# Swaps in a minibinder against orotate phosphoribosyltransferase

The target is orotate phosphoribosyltransferase from Rhizobium.

Target sequence: MAELIPAETEILAGLELGGIPLVTAISLEIGLPAAFVRKEAKTYGTCRAIEGQNVSGRRVTFIEDVITTGGAVKDAYHLALGEHAHILAVVCAIWRGDGAPTIQGLPELSVLPVYTKADLENAR

Starting binder sequence: SSLEYIRQLFILFAVIYLDELDEDGVSEEEKKEVKKKFSKAFKKIKKSDDPDKARKIFLDLLNSLLN

Predicted structure:
């Protein structure tokens, strides 16, 4: 998984319950700082908050466990843009979508899966 | 500084993970067992003067959650 992370990455941001332990393990292994994107933000802010790092002006790579609909990635992308982050890619363990890995409505965001749905079916 | 980073990352991870477990509706008994696991691991991390030992303790905990 670490091999897929863009070399320019300054901060790793974990998404949702599955991404939180995963981003933490990767941070410990490769030494990049970890941030966490929350479902809930403070009452005066957005619906989500980025905890642990100031991402403004930084190159950020999202870490996700499984991407199914891509909604959480899309929400995190817009939140991070609002914080003036430069989002390089999302790296995930499993892409469950059909066809090429992409987030509907975000064709500009690179999706870098370790495994696709087809990979899991072929590995039976 | 590596050791301080590991300790701070553990605290932040633990708070956020437990909050996310609550939002997923896990039982109070399950949450209590997770808290016990985190407390034990953090005590070992705090006693460690070696960043490599602290990192291994933390990774062992994380792997138990991912499996």
């Amino acid at each position: 998984m670490a091999e897929l992370i863009p070399a320019e990455t300054e901060i790793l941001a974990g998404l949702e319950l599955g991404g939180i332990p995963l981003v933490t393990a990767i941070s410990l292994e490769i030494g990049l700082p970890a941030a966490f994107v929350r479902k809930e933000a403070k009452t005066y802010g957005t619906c989500r908050a980025i905890e642990g790092q100031n991402v403004s002006g930084r190159r950020v790579t999202f870490i996700e466990d499984v991407i199914t609909t891509g909604g959480a990635v899309k929400d995190a992308y817009h939140l991070a843009l609002g914080e003036h982050a430069h989002i390089l890619a999302v790296v995930c363990a499993i892409w469950r979508g059909d066809g090429a890995p992409t987030i509907q409505g975000l064709p500009e965001l690179s999706v870098l899966p370790v495994y696709t749905k087809a990979d899991l079916e072929n590995a039976r | 500084s590596s050791l301080e980073y590991i300790r701070q990352l553990f605290i932040l991870f633990a708070v956020i993970y437990l909050d996310e477990l609550d939002e997923d509706g896990v039982s109070e008994e399950e949450k209590k067992e997770v808290k016990k696991k985190f407390s034990k691991a953090f005590k070992k991390i705090k006693k460690s003067d070696d960043p490599d030992k602290a990192r291994k303790i933390f990774l062992d905990l994380l792997n138990s959650l991912l499996n």

Every structure and binding change here is a computational prediction rather than an experimental observation.

## Mutant 1

L59S and L62H change binder helix 3, where Leu59 touches target Ala25, Leu28 and Glu29, and Leu62 touches target Pro21, Thr24 and Ala25. With both included, the binder is predicted to underperform the incumbent (the best design so far, here the start).

Binder Ser59 makes no lasting contact, and His62 shifts to target Pro21 and Leu22. Polar side chains probably cover this largely nonpolar surface poorly. Neither swap is kept.

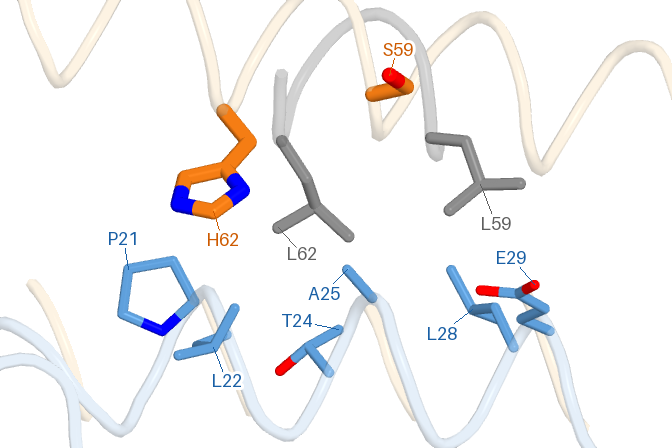
L59S and L62H beside target Pro21, Ala25 and Leu28, with old side chains gray, new ones orange and target residues blue. The close-ups each come from a single predicted structure, whose polar contacts are dashed; the discussion ignores those that don't recur across predictions.

## Mutant 2

L21V and E23R alter binder helix 1, where Leu21 rests on target Leu17 and Glu23 sits near the like-charged target Glu40. Predicted binding deteriorates after these swaps.

Binder Val21 only grazes its partner, and Arg23 merely brushes target Arg38, Lys39 and Glu40. Valine's shorter reach may cost more than any relief of repulsion returns.

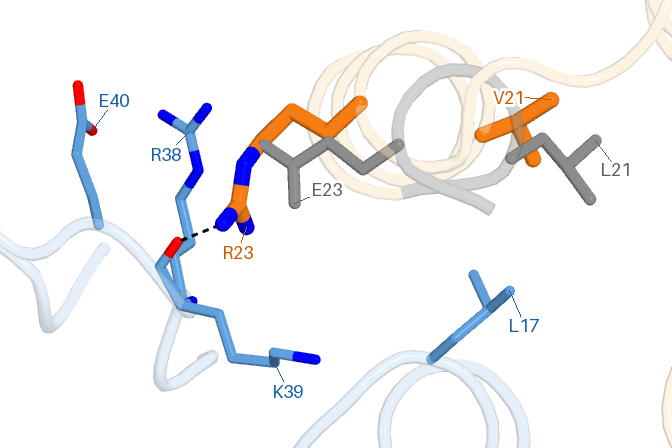
L21V and E23R with target Leu17, Arg38, Lys39 and Glu40.

## Mutant 3

L9F and E20M both lie in helix 1. Binder Leu9 touches target Thr24 and Leu28, while binder Glu20 touches target Ile20 and forms a salt bridge with Arg38. The mutant's predicted affinity rises above the incumbent's, and both swaps carry forward.

Binder Phe9 keeps the leucine's partners and adds target Ser27, Ala34 and Phe36. Binder Met20 gives up the salt bridge and lies along target Glu16, Leu17 and Ile20. The ring plausibly fills its hydrophobic patch better, though either swap could supply the gain.

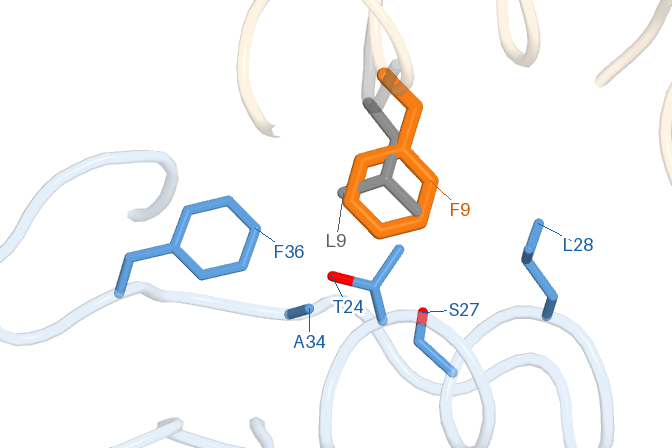
L9F among target Thr24, Ser27, Leu28, Ala34 and Phe36.

## Mutant 4

F9H replaces the ring spanning target Thr24, Ser27, Leu28, Ala34 and Phe36, and A14S changes a helix 1 alanine with no stable target contact. As long as both are included, the binder is expected to fall far behind the incumbent.

Binder His9 retains only target Thr24, and Ser14 stays out of contact. The smaller, more polar ring likely leaves the patch uncovered, and serine may also weaken the helix.

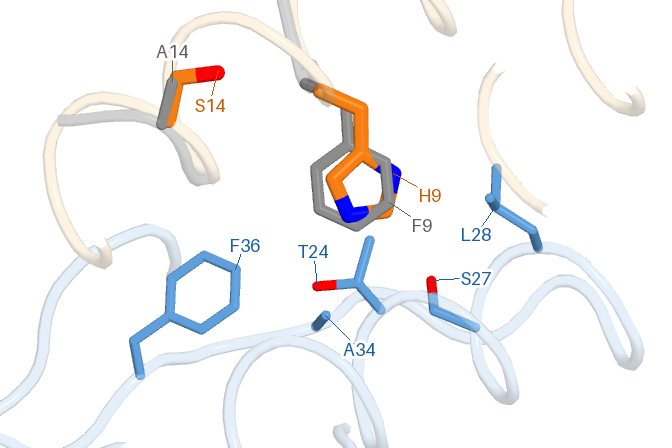
F9H and A14S, shown with target Thr24, Leu28 and Phe36.

## Mutant 5

F9W enlarges the same binder ring, and L12M replaces a helix 1 leucine resting on target Phe36. Modelled binding deteriorates sharply.

Binder Trp9 reaches target Ala34 and Phe36 but loses the target helix, while binder Met12 leaves its partner and just skims target Gly52. Shape appears to matter here as well as hydrophobicity.

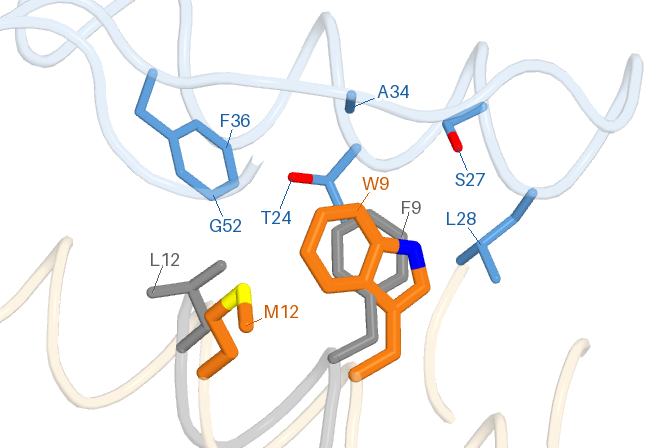
F9W and L12M with target Leu28, Ala34, Phe36 and Gly52.

## Mutant 6

F13W and E23P change helix 1. Binder Phe13 covers target Ile20, Pro21 and Thr24, and binder Glu23 now pairs with target Arg38 and touches Lys42. Predicted affinity sinks far below the incumbent's.

The binder cannot be placed reliably, so there are no new contacts to read. Tryptophan may crowd the interface, and proline may distort the helix.

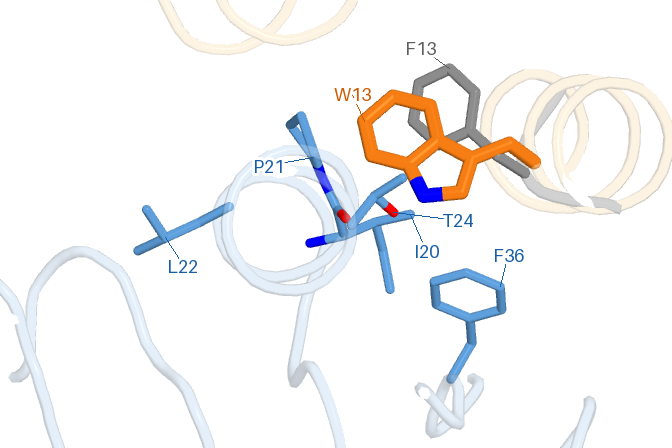
F13W, laid onto the earlier design's pose, with target Ile20, Pro21 and Thr24.

## Mutant 7

F9K changes the binder ring lying between target Leu28 and Phe36, and R55M replaces a helix 3 arginine that also touches target Leu28. With these included, the binder is predicted to underperform the incumbent by a wide margin.

No dependable bound arrangement emerges. Putting lysine's charge on a hydrophobic patch is a plausible cause, although the methionine may contribute.

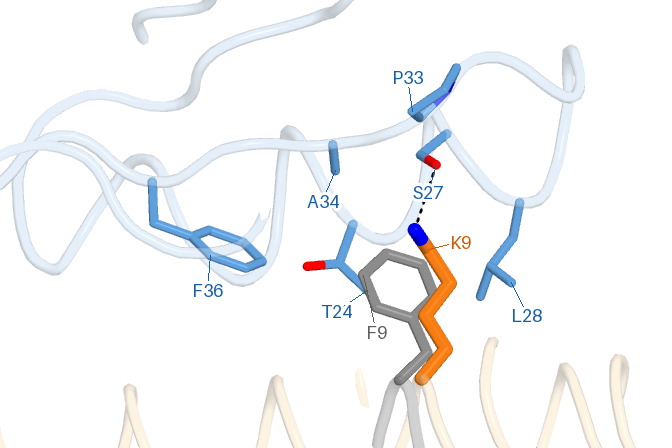
F9K near target Thr24, Leu28, Ala34 and Phe36.

## Mutant 8

L12V and R55Y alter the binder leucine on target Phe36 and the binder arginine on target Leu28. Computed binding deteriorates steeply after the pair.

The binder's position is again uncertain. Valine is shorter and less suited to helices than leucine, and tyrosine is stiffer than arginine, so either could spoil the fit.

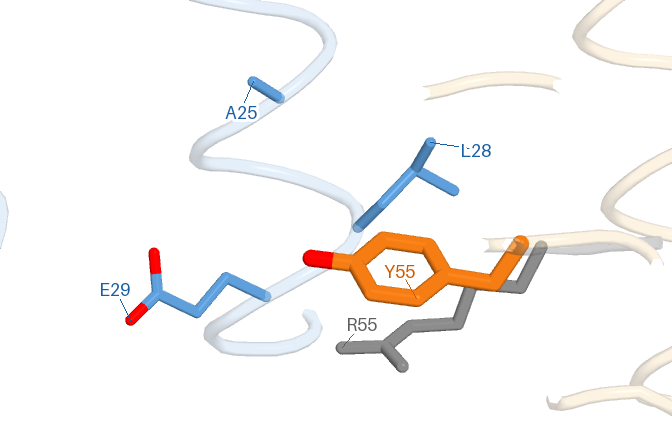
R55Y beside target Ala25, Leu28 and Glu29.

## Mutant 9

M20A trims the binder methionine lying along target Glu16, Leu17 and Ile20. L59F enlarges the binder leucine on target Ala25, Leu28 and Glu29. This mutant's predicted affinity drops below the incumbent's.

Binder Ala20 keeps only target Glu16, and Phe59 only target Ala25. Alanine seems too short for its site, and the rigid ring seems unable to settle where leucine does.

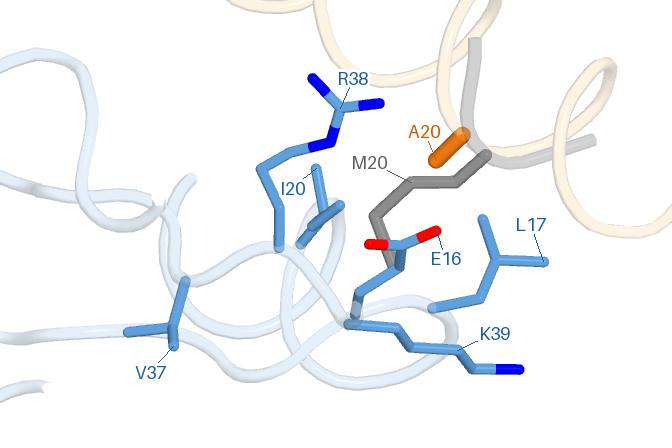
M20A with target Glu16, Leu17 and Ile20.

## Mutant 10

D24N neutralizes a helix 1 aspartate that forms a salt bridge with target Lys39. L66M replaces a helix 3 leucine touching target Pro21 and Leu22. As long as both are included, the binder is expected to outbind the incumbent, and both carry forward.

Binder Asn24 hydrogen-bonds to target Glu16 and Lys39 and leans on Leu17, while binder Met66 keeps the leucine's partners. A neutral amide may sit more comfortably between opposite charges, but its effect is not separated from the methionine's.

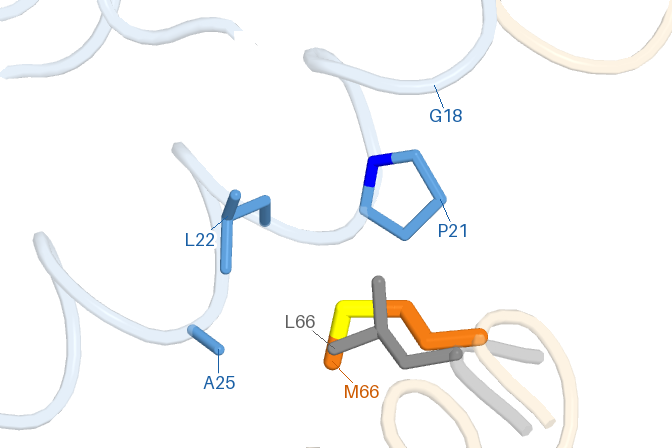
L66M near target Gly18, Pro21, Leu22 and Ala25.

## Mutant 11

M20E restores the starting glutamate where binder Met20 touches target Glu16, Leu17, Ile20 and Arg38. E23D shortens a binder acid that pairs with target Arg38 and Lys42 but lies near target Glu16. Predicted binding improves, making this mutant the incumbent.

Binder Glu20 lies against target Glu16, Leu17 and Ile20 without its original salt bridge, and Asp23 only grazes target Lys39. Binder Ile16 gains packing against target Ile20 and Arg38. That packing and reduced repulsion at position 23 may help, but with salt bridges lost, the contacts do not fully explain the gain.

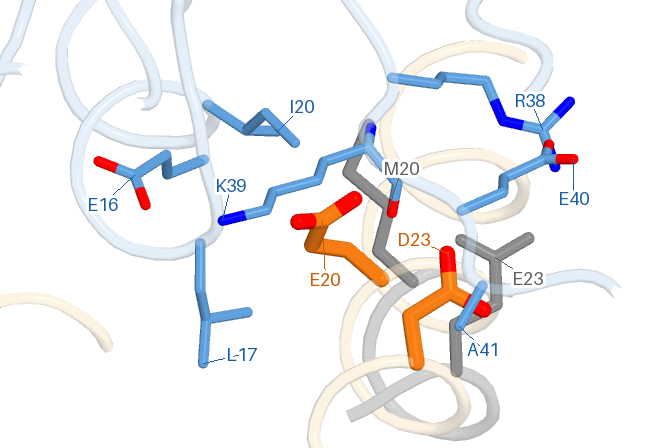
M20E and E23D with target Glu16, Leu17, Ile20, Arg38 and Lys39.

## Mutant 12

I16R and Y17A change neighbours in helix 1. Binder Ile16 touches target Ile20, Phe36, Arg38 and Glu51, and binder Tyr17 covers target Leu17, Ile20 and Pro21. Modelled affinity sinks far below the incumbent's.

No trustworthy complex results. Arginine would bring positive charge close to target Arg38, and alanine would remove a broad packing surface, so both may be costly.

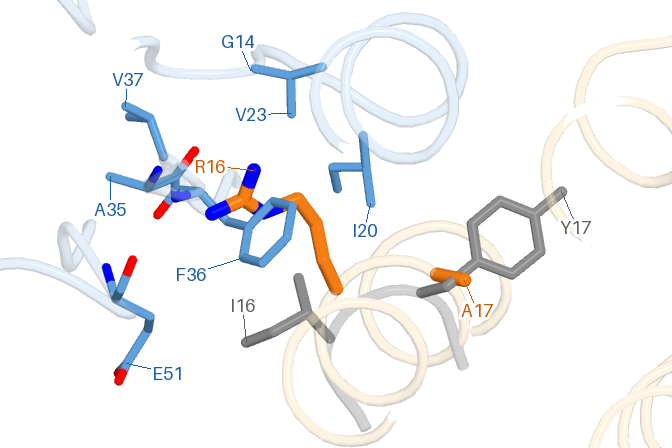
I16R and Y17A, laid onto the earlier design's pose, with target Ile20, Phe36 and Glu51.

## Mutant 13

Y17S removes the binder ring over target Leu17, Ile20 and Pro21, and L62V shortens the binder leucine on target Pro21, Thr24 and Ala25. With both present, the binder is predicted to trail the incumbent badly.

Binder Ser17 scarcely reaches target Ile20, whereas Val62 on the binder keeps all the leucine's partners. Losing the tyrosine is therefore the likelier cause.

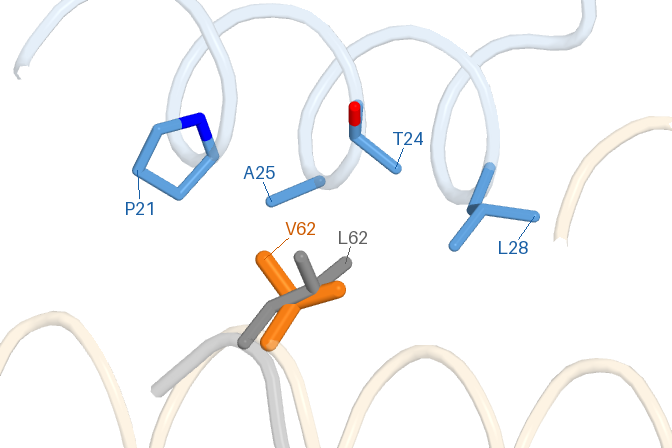
L62V against target Pro21, Thr24, Ala25 and Leu28.

## Mutant 14

E20Y replaces the binder glutamate along target Glu16, Leu17 and Ile20, and R55K the binder arginine on target Leu28. Computed binding deteriorates.

Yet binder Tyr20 keeps those partners and adds packing and backbone hydrogen bonds with target Val37 and Arg38, while binder Lys55 hydrogen-bonds to the backbone of target Leu28. Binder Ile16 loses target Arg38, perhaps displaced by the ring, but otherwise the contacts leave the decline unexplained.

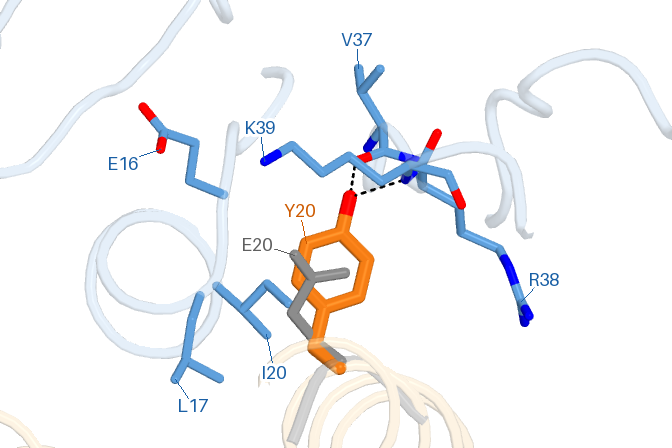
E20Y with target Glu16, Leu17, Ile20, Val37 and Arg38.

## Mutant 15

F13M and L21M replace binder Phe13, on target Ile20, Pro21 and Thr24, and binder Leu21, on target Leu17. Predicted affinity stays about level with that of the incumbent, which keeps its place.

Binder Met13 trades target Pro21 for Phe36, and binder Met21 still reaches target Leu17. Flexible, nonpolar methionine appears to be an adequate substitute at both sites.

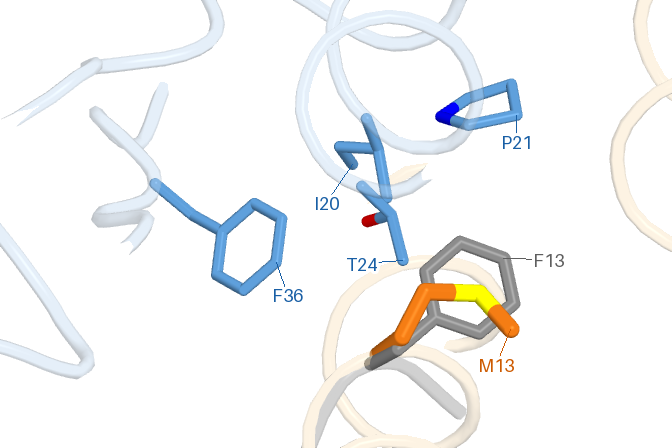
F13M among target Ile20, Pro21, Thr24 and Phe36.

## Mutant 16

E20K reverses the binder charge beside target Glu16, Leu17 and Ile20, and L21Y enlarges the binder leucine on target Leu17. As long as both are included, the binder is expected to fall well short of the incumbent, by a large margin.

Binder Tyr21 finds no stable partner, and binder Lys20, Ile16 and Tyr17 all lack contact with target Ile20. The pair seems to loosen this whole stretch of helix 1 from the target.

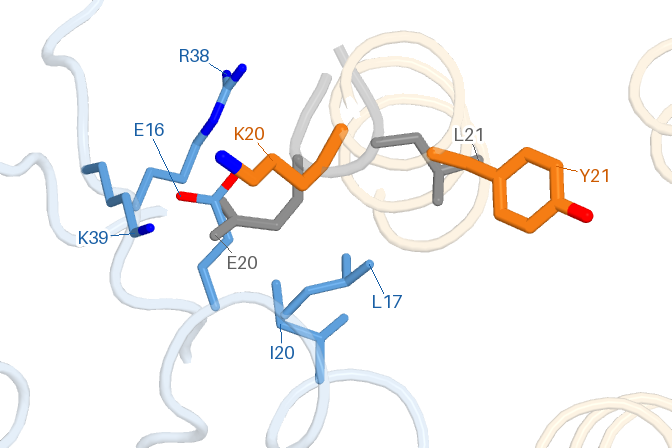
E20K and L21Y near target Glu16, Leu17 and Ile20.

## Mutant 17

F9R replaces the binder ring reaching from target Thr24 to Phe36, and R55E reverses the binder charge beside target Leu28. Predicted binding weakens after these swaps.

Binder Arg9 hydrogen-bonds to target Ser27 but loses the ring's packing, and binder Glu55 hardly meets target Leu28. The polar bond probably cannot repay the lost nonpolar coverage.

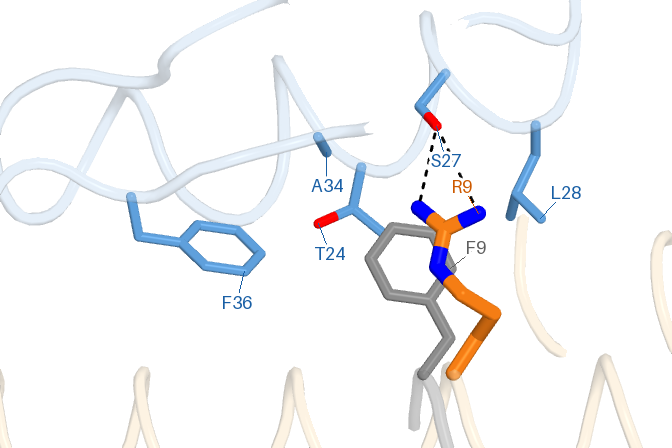
F9R with target Thr24, Ser27, Leu28 and Phe36.

## Mutant 18

L21Y and F58Y replace binder Leu21, on target Leu17, and Phe58 of binder helix 3, on target Thr24 and Leu28. The mutant's computed affinity falls far below the incumbent's.

The bound position is too uncertain to interpret. Both mutants carrying L21Y fare very poorly, casting suspicion on that swap, though burying a hydroxyl at binder position 58 could also hurt.

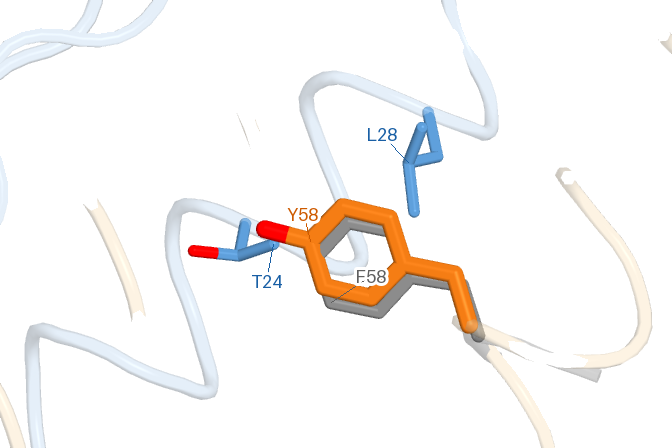
F58Y beside target Thr24 and Leu28.

## Mutant 19

L12H changes the binder leucine on target Phe36, and D19E lengthens a helix 1 aspartate that rests against target Arg38 in a salt bridge. With both included, the binder is predicted to underperform the incumbent.

Binder His12 still touches target Phe36, but binder Phe9 no longer does. Binder Glu19 keeps the salt bridge without the packing. A looser fit around both target residues may account for the decline.

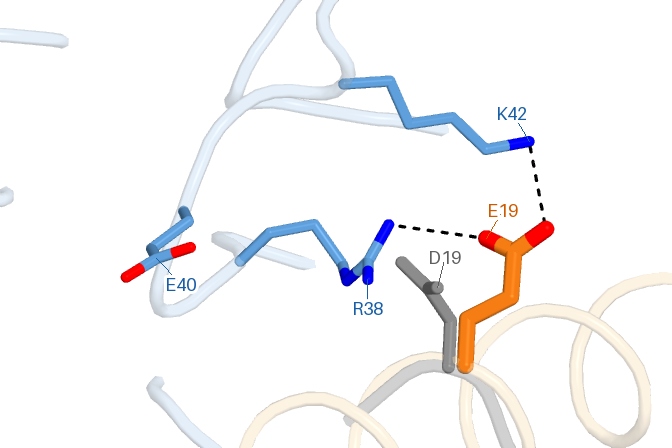
D19E with target Arg38, Glu40 and Lys42.

## The resulting design

Mutant 11 is the overall best, with a confidently modelled interface and predicted binding far better than the start's. It carries L9F, E23D, D24N and L66M, with position 20 back at glutamate.

Final binder sequence: SSLEYIRQFFILFAVIYLDELDDNGVSEEEKKEVKKKFSKAFKKIKKSDDPDKARKIFLDLLNSLMN

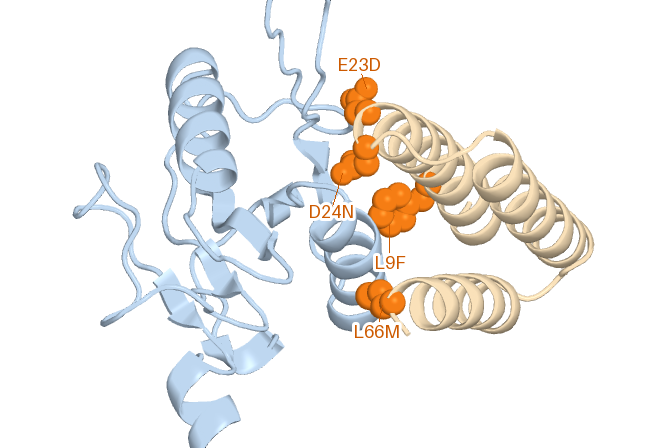
The final complex, target pale blue and binder pale orange, with side chains that differ from the start as orange spheres.

## What this target wants from a binder

The predictions favor close nonpolar coverage of target Leu17, Ile20, Pro21, Thr24, Ala25 and Leu28, extending to Phe36 on the neighbouring strand. Binder helix 1 supplies it with phenylalanine at 9, aliphatic Leu12 and Ile16, and the broad ring of Tyr17. Binder Phe13 and Leu21 complete this face and tolerate a joint change to methionine. Helix 3 adds Phe58, Leu59, Leu62 and Met66, with Arg55 resting on target Leu28.

At the charged edge, the favored binder has Asp19 paired with target Arg38, alongside its own Glu20, short Asp23 and neutral Asn24. In the final model that asparagine retains only its packing against target Leu17, so its hydrogen bonds are uncertain.

Because the swaps come in pairs, individual preferences remain inferences. The predictions argue against charged, polar or oversized residues at binder position 9, short ones at 17, tryptophan at 13, arginine at 16, valine or tyrosine at 21, and polar replacements for Leu59 and Leu62. They also caution against trading well-fitted hydrophobic packing for extra hydrogen bonds.